Mutations in a minibinder designed against MraZ

The target is the transcriptional regulator MraZ from Bacillota.

Target sequence: MALLLGQYVHNMDPKNRLFIPSSLRDELGQKFVLCTPPNGEKCLFGYAVADWQELAEKVNGQPTGRDLTLRQRFTYLNVDTVTHDSQGRITIKNSFCEYAGLEREVFILGAGRRMEIWDLAAWNRMLEAAKANNEFPAYDFPF

Starting binder sequence: QRERYSEEAIRFIQFIAIILWERGIEVPGERAYLYLRALENSPEAREIARRIAEAFKSGDEAALDELLREFEEVVERYERQ

This is the structural model for those sequences.
């Protein structure tokens, strides 16, 4: 089970290649899964293969419902397996770049069990909107 | 074997990293891992973490900045042990 931490900014190159920091690569493995989020956010999620398989098993165990099943199936059809090259870069396919609006500056976030890839400007707009709507979590820390 | 960490501690580290990001401070994974270890194993780190959450809720930016610095100091002390 991967533990993905850290925040980074890197630029997409003209061939849609993105450097993935070594700490994230070590946890994700040589080959890992990119997908569009099931909740419709305009970013990409990255999973180690084993963690993706666990999510797939969890989906298969949910109660049956035609609308839920179709939405989950459609979401998982937006999945790509990527491999980082000798320089630590992955190639993000055009449809994913268009979905997430990835242009030049990319924000990369370790979110525990997944990596998130955002256009940097879109990330900043999401944070501003969350604060304006009081949706930025006021974390109730139970220590 | 990899240590297990509570979901609450992981979420708090992500919260801290976002706050530091807004202050121009990047938290790479190695540093975030040290924060996580301290939270799980140091009562002093947990107490400062609680105060950080309170300062954030109250909007007290000066207190928040000082507490973030204190948190870093506690993490460094814990790691030197």
């Amino acid at each position: 089970m991967a533990l993905l931490l850290g925040q980074y900014v890197h630029n997409m190159d003209p061939k849609n290649r993105l450097f993935i920091p070594s700490s994230l690569r070590d946890e994700l493995g040589q080959k890992f899964v990119l997908c569009t989020p099931p909740n419709g956010e305009k970013c990409l999620f990255g999973y180690a293969v084993a963690d993706w398989q666990e999510l797939a098993e969890k989906v298969n165990g949910q109660p049956t419902g035609r609308d839920l099943t179709l939405r989950q199936r459609f979401t998982y059809l937006n999945v790509d397996t990527v491999t980082h090259d000798s320089q630590g870069r992955i190639t993000i396919k055009n449809s994913f770049c268009e979905y997430a609006g990835l242009e030049r500056e990319v924000f990369i976030l370790g979110a525990g069990r997944r990596m998130e890839i955002w256009d940097l400007a879109a990330w900043n707009r999401m944070l501003e909107a969350a604060k304006a709507n009081n949706e930025f979590p006021a974390y109730d820390f139970p220590f | 074997q990899r240590e297990r960490y509570s979901e609450e501690a992981i979420r708090f580290i992500q919260f801290i990293a976002i706050i530091l990001w807004e202050r121009g401070i990047e938290v790479p994974g190695e540093r975030a891992y040290l924060y996580l270890r301290a939270l799980e194993n140091s009562p002093e780190a947990r107490e400062i973490a609680r105060r950080i959450a309170e300062a954030f809720k109250s909007g007290d930016e000066a207190a928040l900045d000082e507490l973030l610095r204190e948190f870093e100091e506690v993490v460094e002390r814990y790691e030197r042990q």

All structures described here are computed models of the binder with its target, and every binding outcome is a prediction drawn from them, not a measurement.

Trial 1. With proline in place of Arg2 and tyrosine in place of Glu26, both in loops, the binder is predicted to bind worse than the starting design. Arg2 forms a salt bridge with target Glu27, whereas proline has no charge and finds no steady contact. Glu26 rests against target Gln7, but the larger tyrosine only grazes Gln7 and Val9. Either mutation could be responsible, and neither is kept.

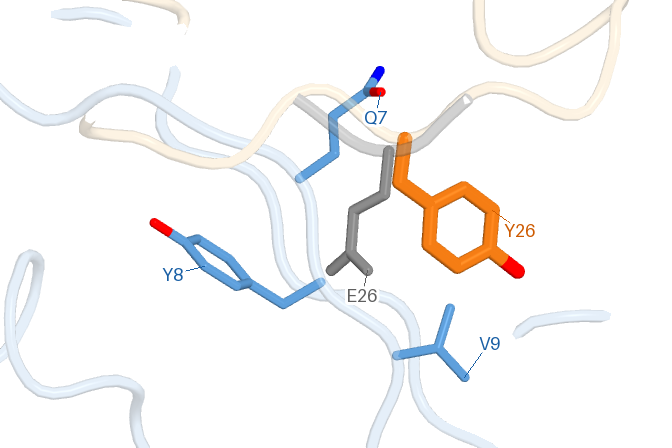
Tyrosine in place of Glu26 near target Gln7, Tyr8 and Val9, with the old side chain in gray, the new one in orange and target residues in blue. Only one of the repeated predictions is pictured each time, with dashes for its possible hydrogen bonds; the text follows the consensus of the predictions, so the two can differ.

Trial 2. Serine in place of Gln1 leaves predicted binding about the same. Neither side chain holds a contact with the target from the binder's N-terminus, which probably explains the indifference. The starting sequence remains the working design.

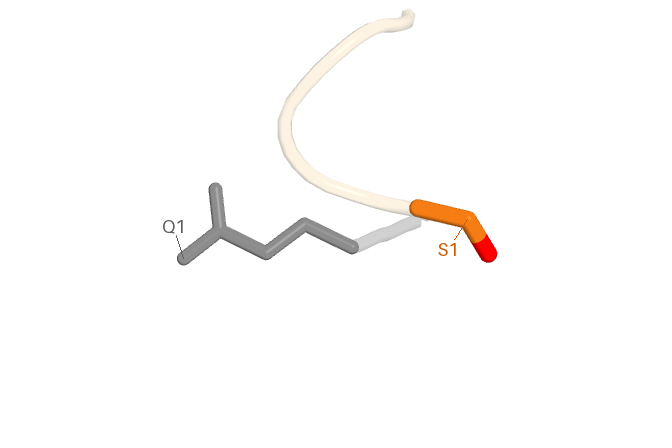
Serine in place of Gln1, with the old binder overlaid on the new pose and no target residue near enough to be drawn.

Trial 3. Arginine in place of Lys57, in the binder's third helix, is predicted to bind about as well. Lysine lies against target Ala138 and forms a salt bridge with Asp140. Arginine keeps the positive charge but hydrogen-bonds to the backbone of target Tyr139 instead. One polar contact may simply substitute for another, and the mutation is not adopted.

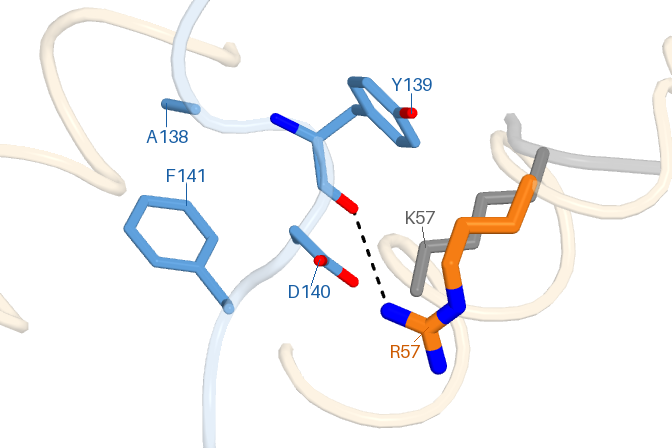
Arginine in place of Lys57 beside target Ala138, Tyr139, Asp140 and Phe141.

Trial 4. The binder carrying isoleucine in place of Tyr5 and tryptophan in place of Ala49 is predicted to bind worse. In the N-terminal loop, isoleucine touches target Leu3 just as tyrosine does. In the third helix, tryptophan extends alanine's contact with target Phe141 to Phe143, but binder Arg50 loses its hydrogen bond to the Phe143 backbone and Lys57 leaves target Ala138. The bulky ring may displace the target's C-terminal tail, although its effect cannot be separated from that of the isoleucine. Both are discarded.

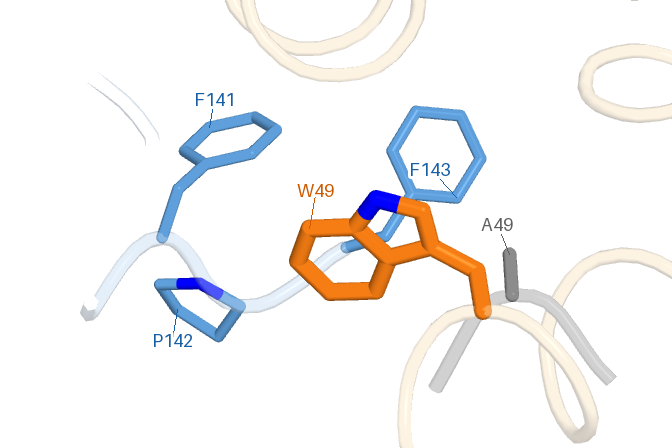
Tryptophan in place of Ala49 with target Phe141, Pro142 and Phe143.

Trial 5. Methionine in place of Glu22, late in the binder's first helix, is predicted to bind better. Glutamate forms a salt bridge with target Lys131, and methionine trades this for packing against target Phe136. A flexible, nonpolar side chain seems to suit the spot, perhaps because covering an aromatic ring is worth more than an ion pair that competes with water. The gain comes even though binder Arg50 loses its hydrogen bond to target Phe143 and Lys57 its contact with Ala138. This variant becomes the working design.

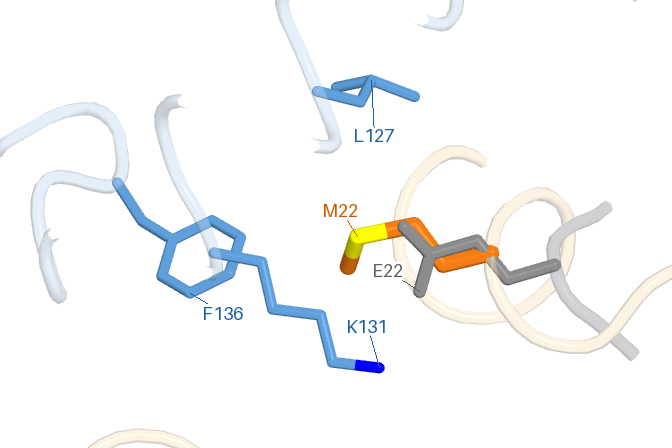
Methionine in place of Glu22 among target Leu127, Lys131 and Phe136.

Trial 6. With glutamine in place of Glu26, the binder is predicted to bind better than the working design. In the current model, this loop glutamate only brushes target Gln7 and Val9. Glutamine settles against Gln7 and hydrogen-bonds to its backbone. The two side chains are similar in size, but the amide can donate a hydrogen bond where the carboxylate cannot, a likely reason for the gain. Binder Met22 also extends its packing to target Leu127 and Lys131. Gln26 joins Met22 in the working design.

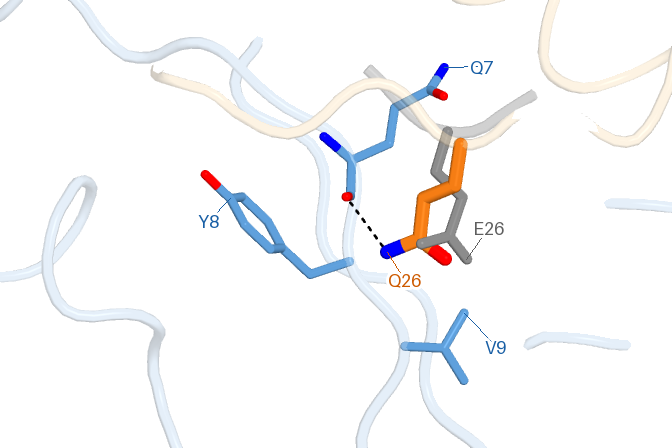
Glutamine in place of Glu26 alongside target Gln7, Tyr8 and Val9.

Trial 7. Tyrosine in place of Arg46, in the third helix, makes no clear difference to predicted binding. Both side chains lie against target Phe143, so an aromatic ring apparently offers little that the long arginine does not. Elsewhere, binder Tyr5 loses touch with target Leu3. Arg46 is retained.

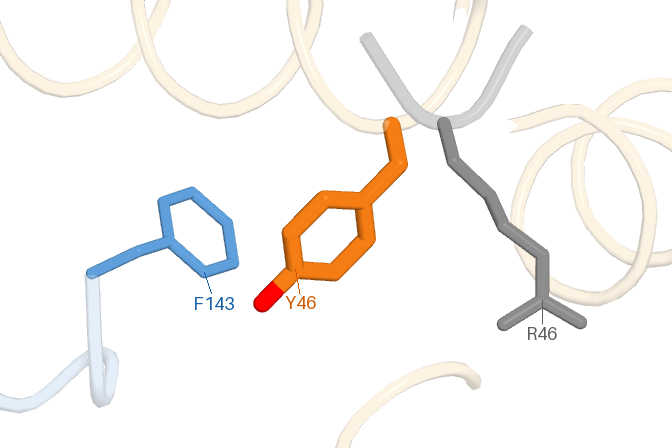
Tyrosine in place of Arg46 next to target Phe143.

Trial 8. Phenylalanine in place of Tyr5, together with leucine in place of Ile19, gives a binder that is predicted to bind better. Phenylalanine keeps the contact with target Leu3 while shedding a polar hydroxyl. In the first helix, Ile19 has no lasting contact, whereas leucine, which branches farther from the backbone, reaches target Phe136. Binder Arg2 also gains contact with target Leu3, and binder Phe12 and Phe15 with target Tyr139. Closer nonpolar packing is a plausible explanation, but the credit cannot be divided between the mutations. Both enter the working design.

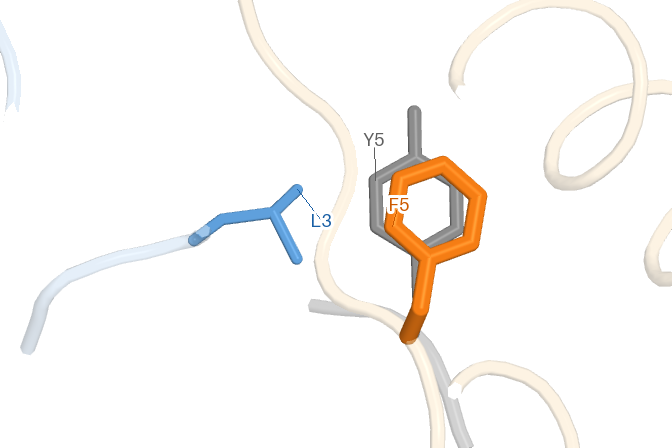
Phenylalanine in place of Tyr5 against target Leu3.

Trial 9. Predicted binding is essentially unchanged with methionine in place of Ala17, in the first helix. The hydrogen bond from the binder backbone to target Gln7 persists, and the longer side chain adds packing on target Gly6 and Gln7. Meanwhile binder Gln14 stops packing against target Ala111 and Glu40 leaves target Phe143, which may offset the addition. Alanine stays.

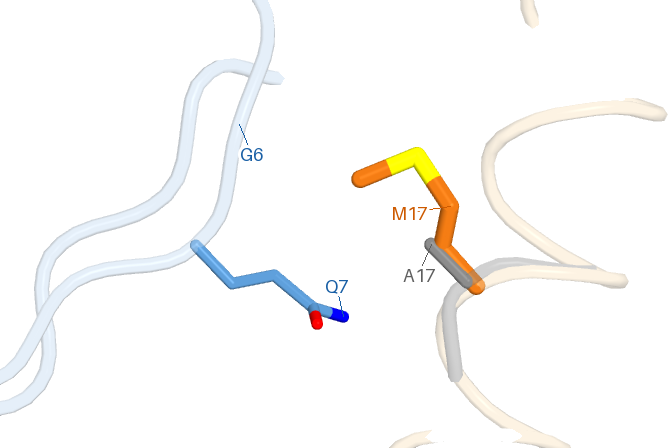
Methionine in place of Ala17 beside target Gly6 and Gln7.

Trial 10. A binder with leucine in place of both Phe12 and Phe15, in the first helix, is predicted to bind about as well as the working design. Phe12 touches target Tyr139, Phe141 and Pro142, none of which its replacement holds. Leu15 keeps target Phe136 but gives up Tyr139. Binder Leu39, Glu40 and Arg46 also separate from target Phe143. The contacts do not explain why so much lost packing costs so little. The pair is not carried forward.

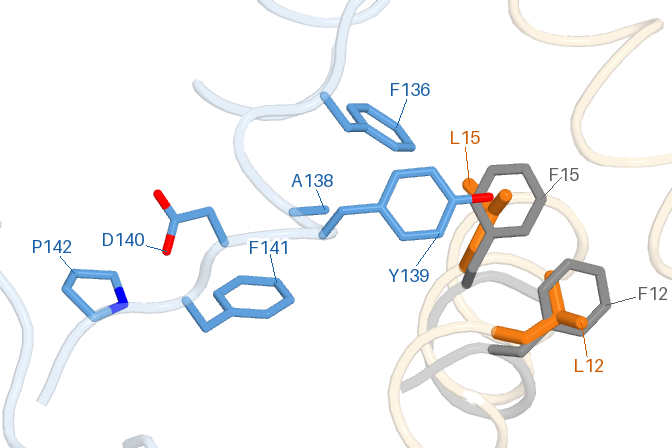
Leucine in place of Phe12 and Phe15, with target Phe136 and the stretch from Ala138 to Pro142.

Trial 11. Isoleucine in place of Lys57 has little effect on predicted binding. In the working design, this lysine now only skims target Tyr139, and isoleucine makes no stable contact at all. As with arginine in trial 3, the result suggests that the position contributes little. Lysine is kept.

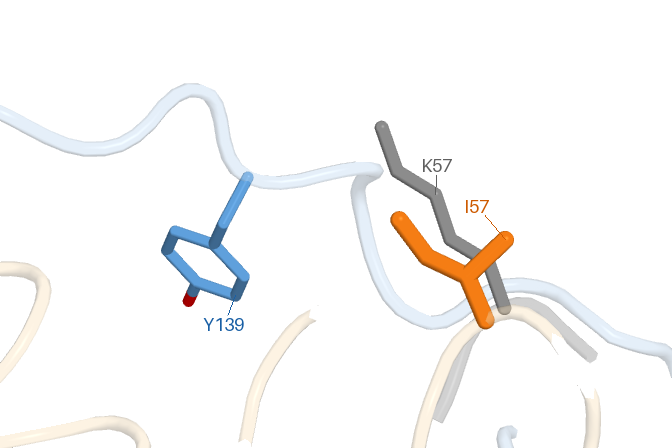
Isoleucine in place of Lys57 near target Tyr139.

Trial 12. With tyrosine in place of Phe12, the prediction is again about level with the working design. The ring keeps target Pro142 but exchanges Tyr139 and Phe141 for Phe143, and the added hydroxyl forms no hydrogen bond with the target. The target's tail appears to accommodate either ring, and the mutation is set aside.

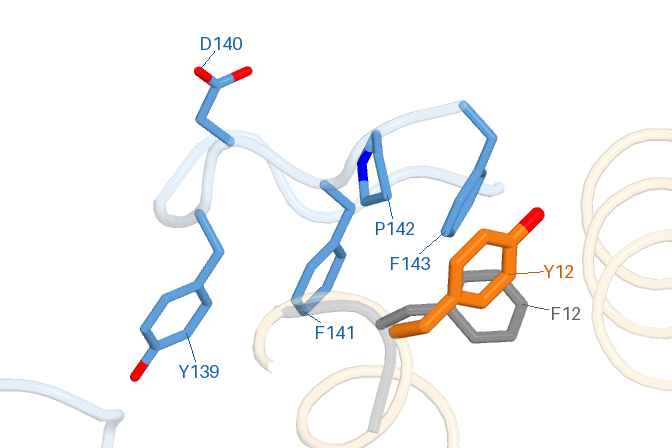
Tyrosine in place of Phe12 along the target's tail from Tyr139 to Phe143.

Trial 13. Aspartate in place of Ile18, in the first helix, is predicted to bind about the same. Isoleucine packs against target Trp123 and Leu127. Aspartate loses Trp123, but touches Leu127 and Phe136 and hydrogen-bonds to target Gln7, while the backbone of binder Val27 loses a hydrogen bond to that glutamine. A charge in such nonpolar surroundings is usually costly, and the polar partner may compensate here. Ile18 remains.

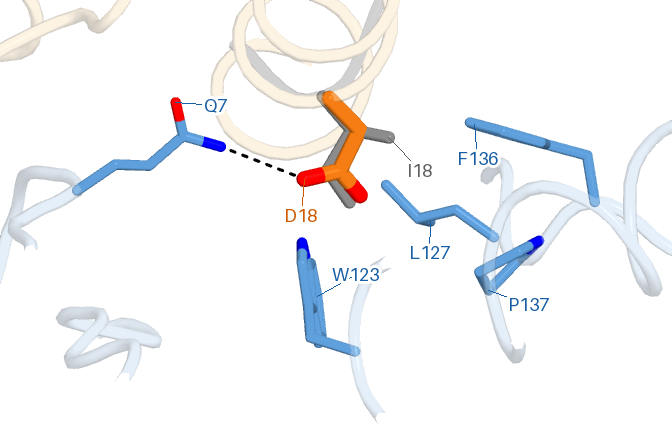
Aspartate in place of Ile18 among target Gln7, Trp123, Leu127, Phe136 and Pro137.

Trial 14. Combining tyrosine in place of Phe12 with glutamine in place of Arg46 leaves predicted binding much as it is. This time the tyrosine keeps target Phe141 and Pro142 and loses Tyr139. The shorter Gln46 hardly reaches target Phe143, on which arginine rests. Together with trial 7, this suggests that the contact from position 46 matters little. Neither mutation is taken up.

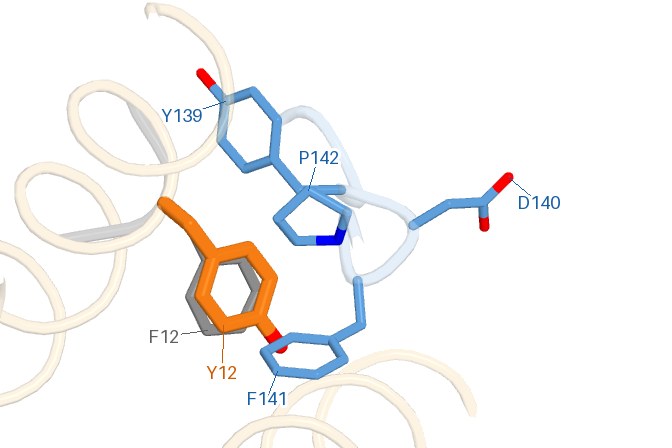
Tyrosine in place of Phe12 with target Tyr139, Asp140, Phe141 and Pro142.

Trial 15. Tryptophan in place of Phe15 is predicted to bind neither better nor worse. The larger ring stays on target Tyr139, gives up Phe136 and donates a hydrogen bond to the backbone of target Pro137. Binder Phe56 gains contact with that proline, while binder Phe5 loses target Leu3 and Phe12 loses target Tyr139. The gains and losses seem to balance, and Phe15 stays in the working design.

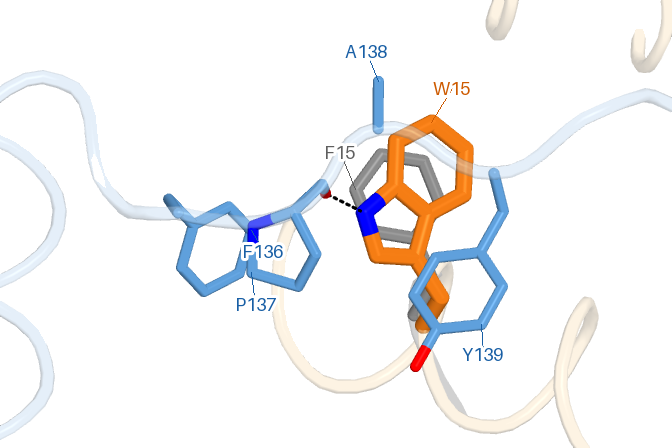
Tryptophan in place of Phe15 with target Phe136, Pro137, Ala138 and Tyr139.

Trial 16. With proline in place of Met22 and asparagine in place of Gly29, the binder is predicted to bind far worse. Methionine packs against target Leu127, Lys131 and Phe136, whereas proline scarcely meets Leu127. Lacking a backbone NH, it may also distort the first helix, where binder Ile18 loses target Leu127. At the start of the second helix, the Gly29 backbone hydrogen-bonds to target Tyr8. Asparagine loses that bond and lies against target Ser23, perhaps because there is little room for a side chain. Either mutation or both could account for the large drop, and both are dropped.

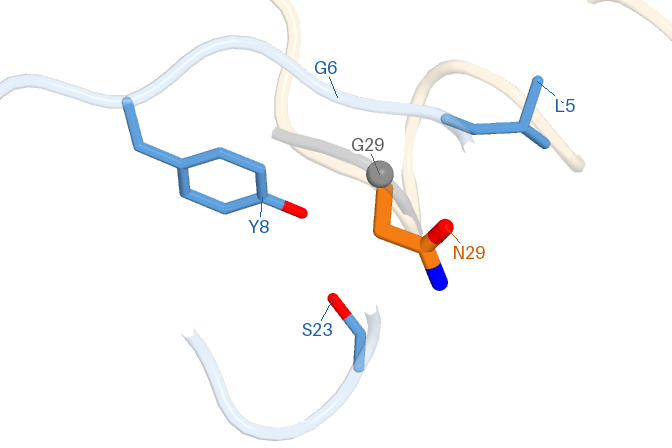
Asparagine in place of Gly29 near target Leu5, Gly6, Tyr8 and Ser23.

Trial 17. Alanine in place of Glu40, in the second helix, leaves predicted binding about where it is. Glutamate touches target Phe143, which the short alanine does not reach. This contact also disappears in several earlier trials without penalty, so it is probably incidental. The working design is unchanged.

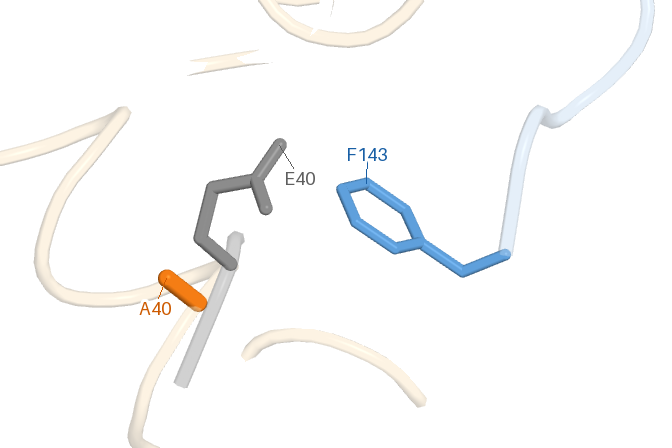
Alanine in place of Glu40 near target Phe143.

Trial 18. Histidine in place of Phe56, in the third helix, is predicted to bind comparably. It preserves the ring contact with target Phe136 and adds a hydrogen bond to the backbone of target Pro137. That bond may do no more than make up for a smaller, more polar ring. The mutation is not kept.

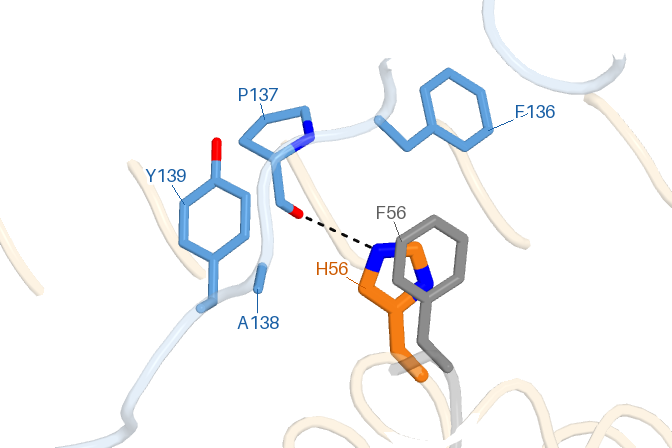
Histidine in place of Phe56 with target Phe136, Pro137, Ala138 and Tyr139.

The best design overall is the one from trial 8, which carries Phe5, Leu19, Met22 and Gln26. It is predicted to bind far better than the starting design, and its interface is modeled with confidence.

Final binder sequence: QRERFSEEAIRFIQFIAILLWMRGIQVPGERAYLYLRALENSPEAREIARRIAEAFKSGDEAALDELLREFEEVVERYERQ

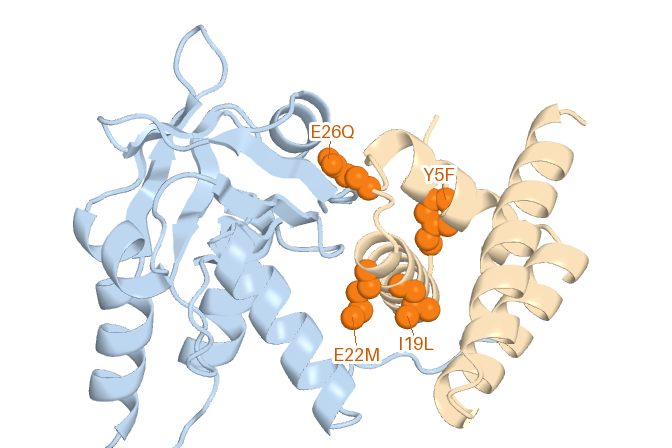
The final complex, with the target in pale blue, the binder in pale orange and the side chains that differ from the start as orange spheres.

Against MraZ, the predictions favor nonpolar side chains on the binder's first helix, facing the target surface around Leu127 and Phe136. Methionine at position 22 is the clearest case, outperforming a salt bridge, and Leu19 packs on the same phenylalanine. Binder Trp21 sits among target Gln7, Val9, Phe107, Leu120 and Trp123 and hydrogen-bonds to Asn124, while binder Gln14 bonds to the backbone of target Ala111. Both look central, although neither is varied. Target Leu3 and Leu5 offer a further nonpolar patch, covered by binder Phe5, Ile10, Ala32, Tyr33 and Leu36; the support for Phe5 is shared with Leu19.

Along the target strand at Gln7 and Tyr8, the models favor hydrogen bonding: a neutral amide at binder position 26, alongside backbone bonds from Ala17, Val27 and Gly29. Around the target's tail, from Pro137 to Phe143, they are more permissive, and the mutations at binder positions 12, 15, 40, 46, 56 and 57 bring no clear predicted gain or loss. A new contact alone is therefore no assurance of a better prediction.

The combinations to avoid on this evidence are above all proline at position 22 with asparagine at 29, and also proline at 2 with tyrosine at 26, and isoleucine at 5 with tryptophan at 49. In each case, the predicted penalty can be assigned only to the pair.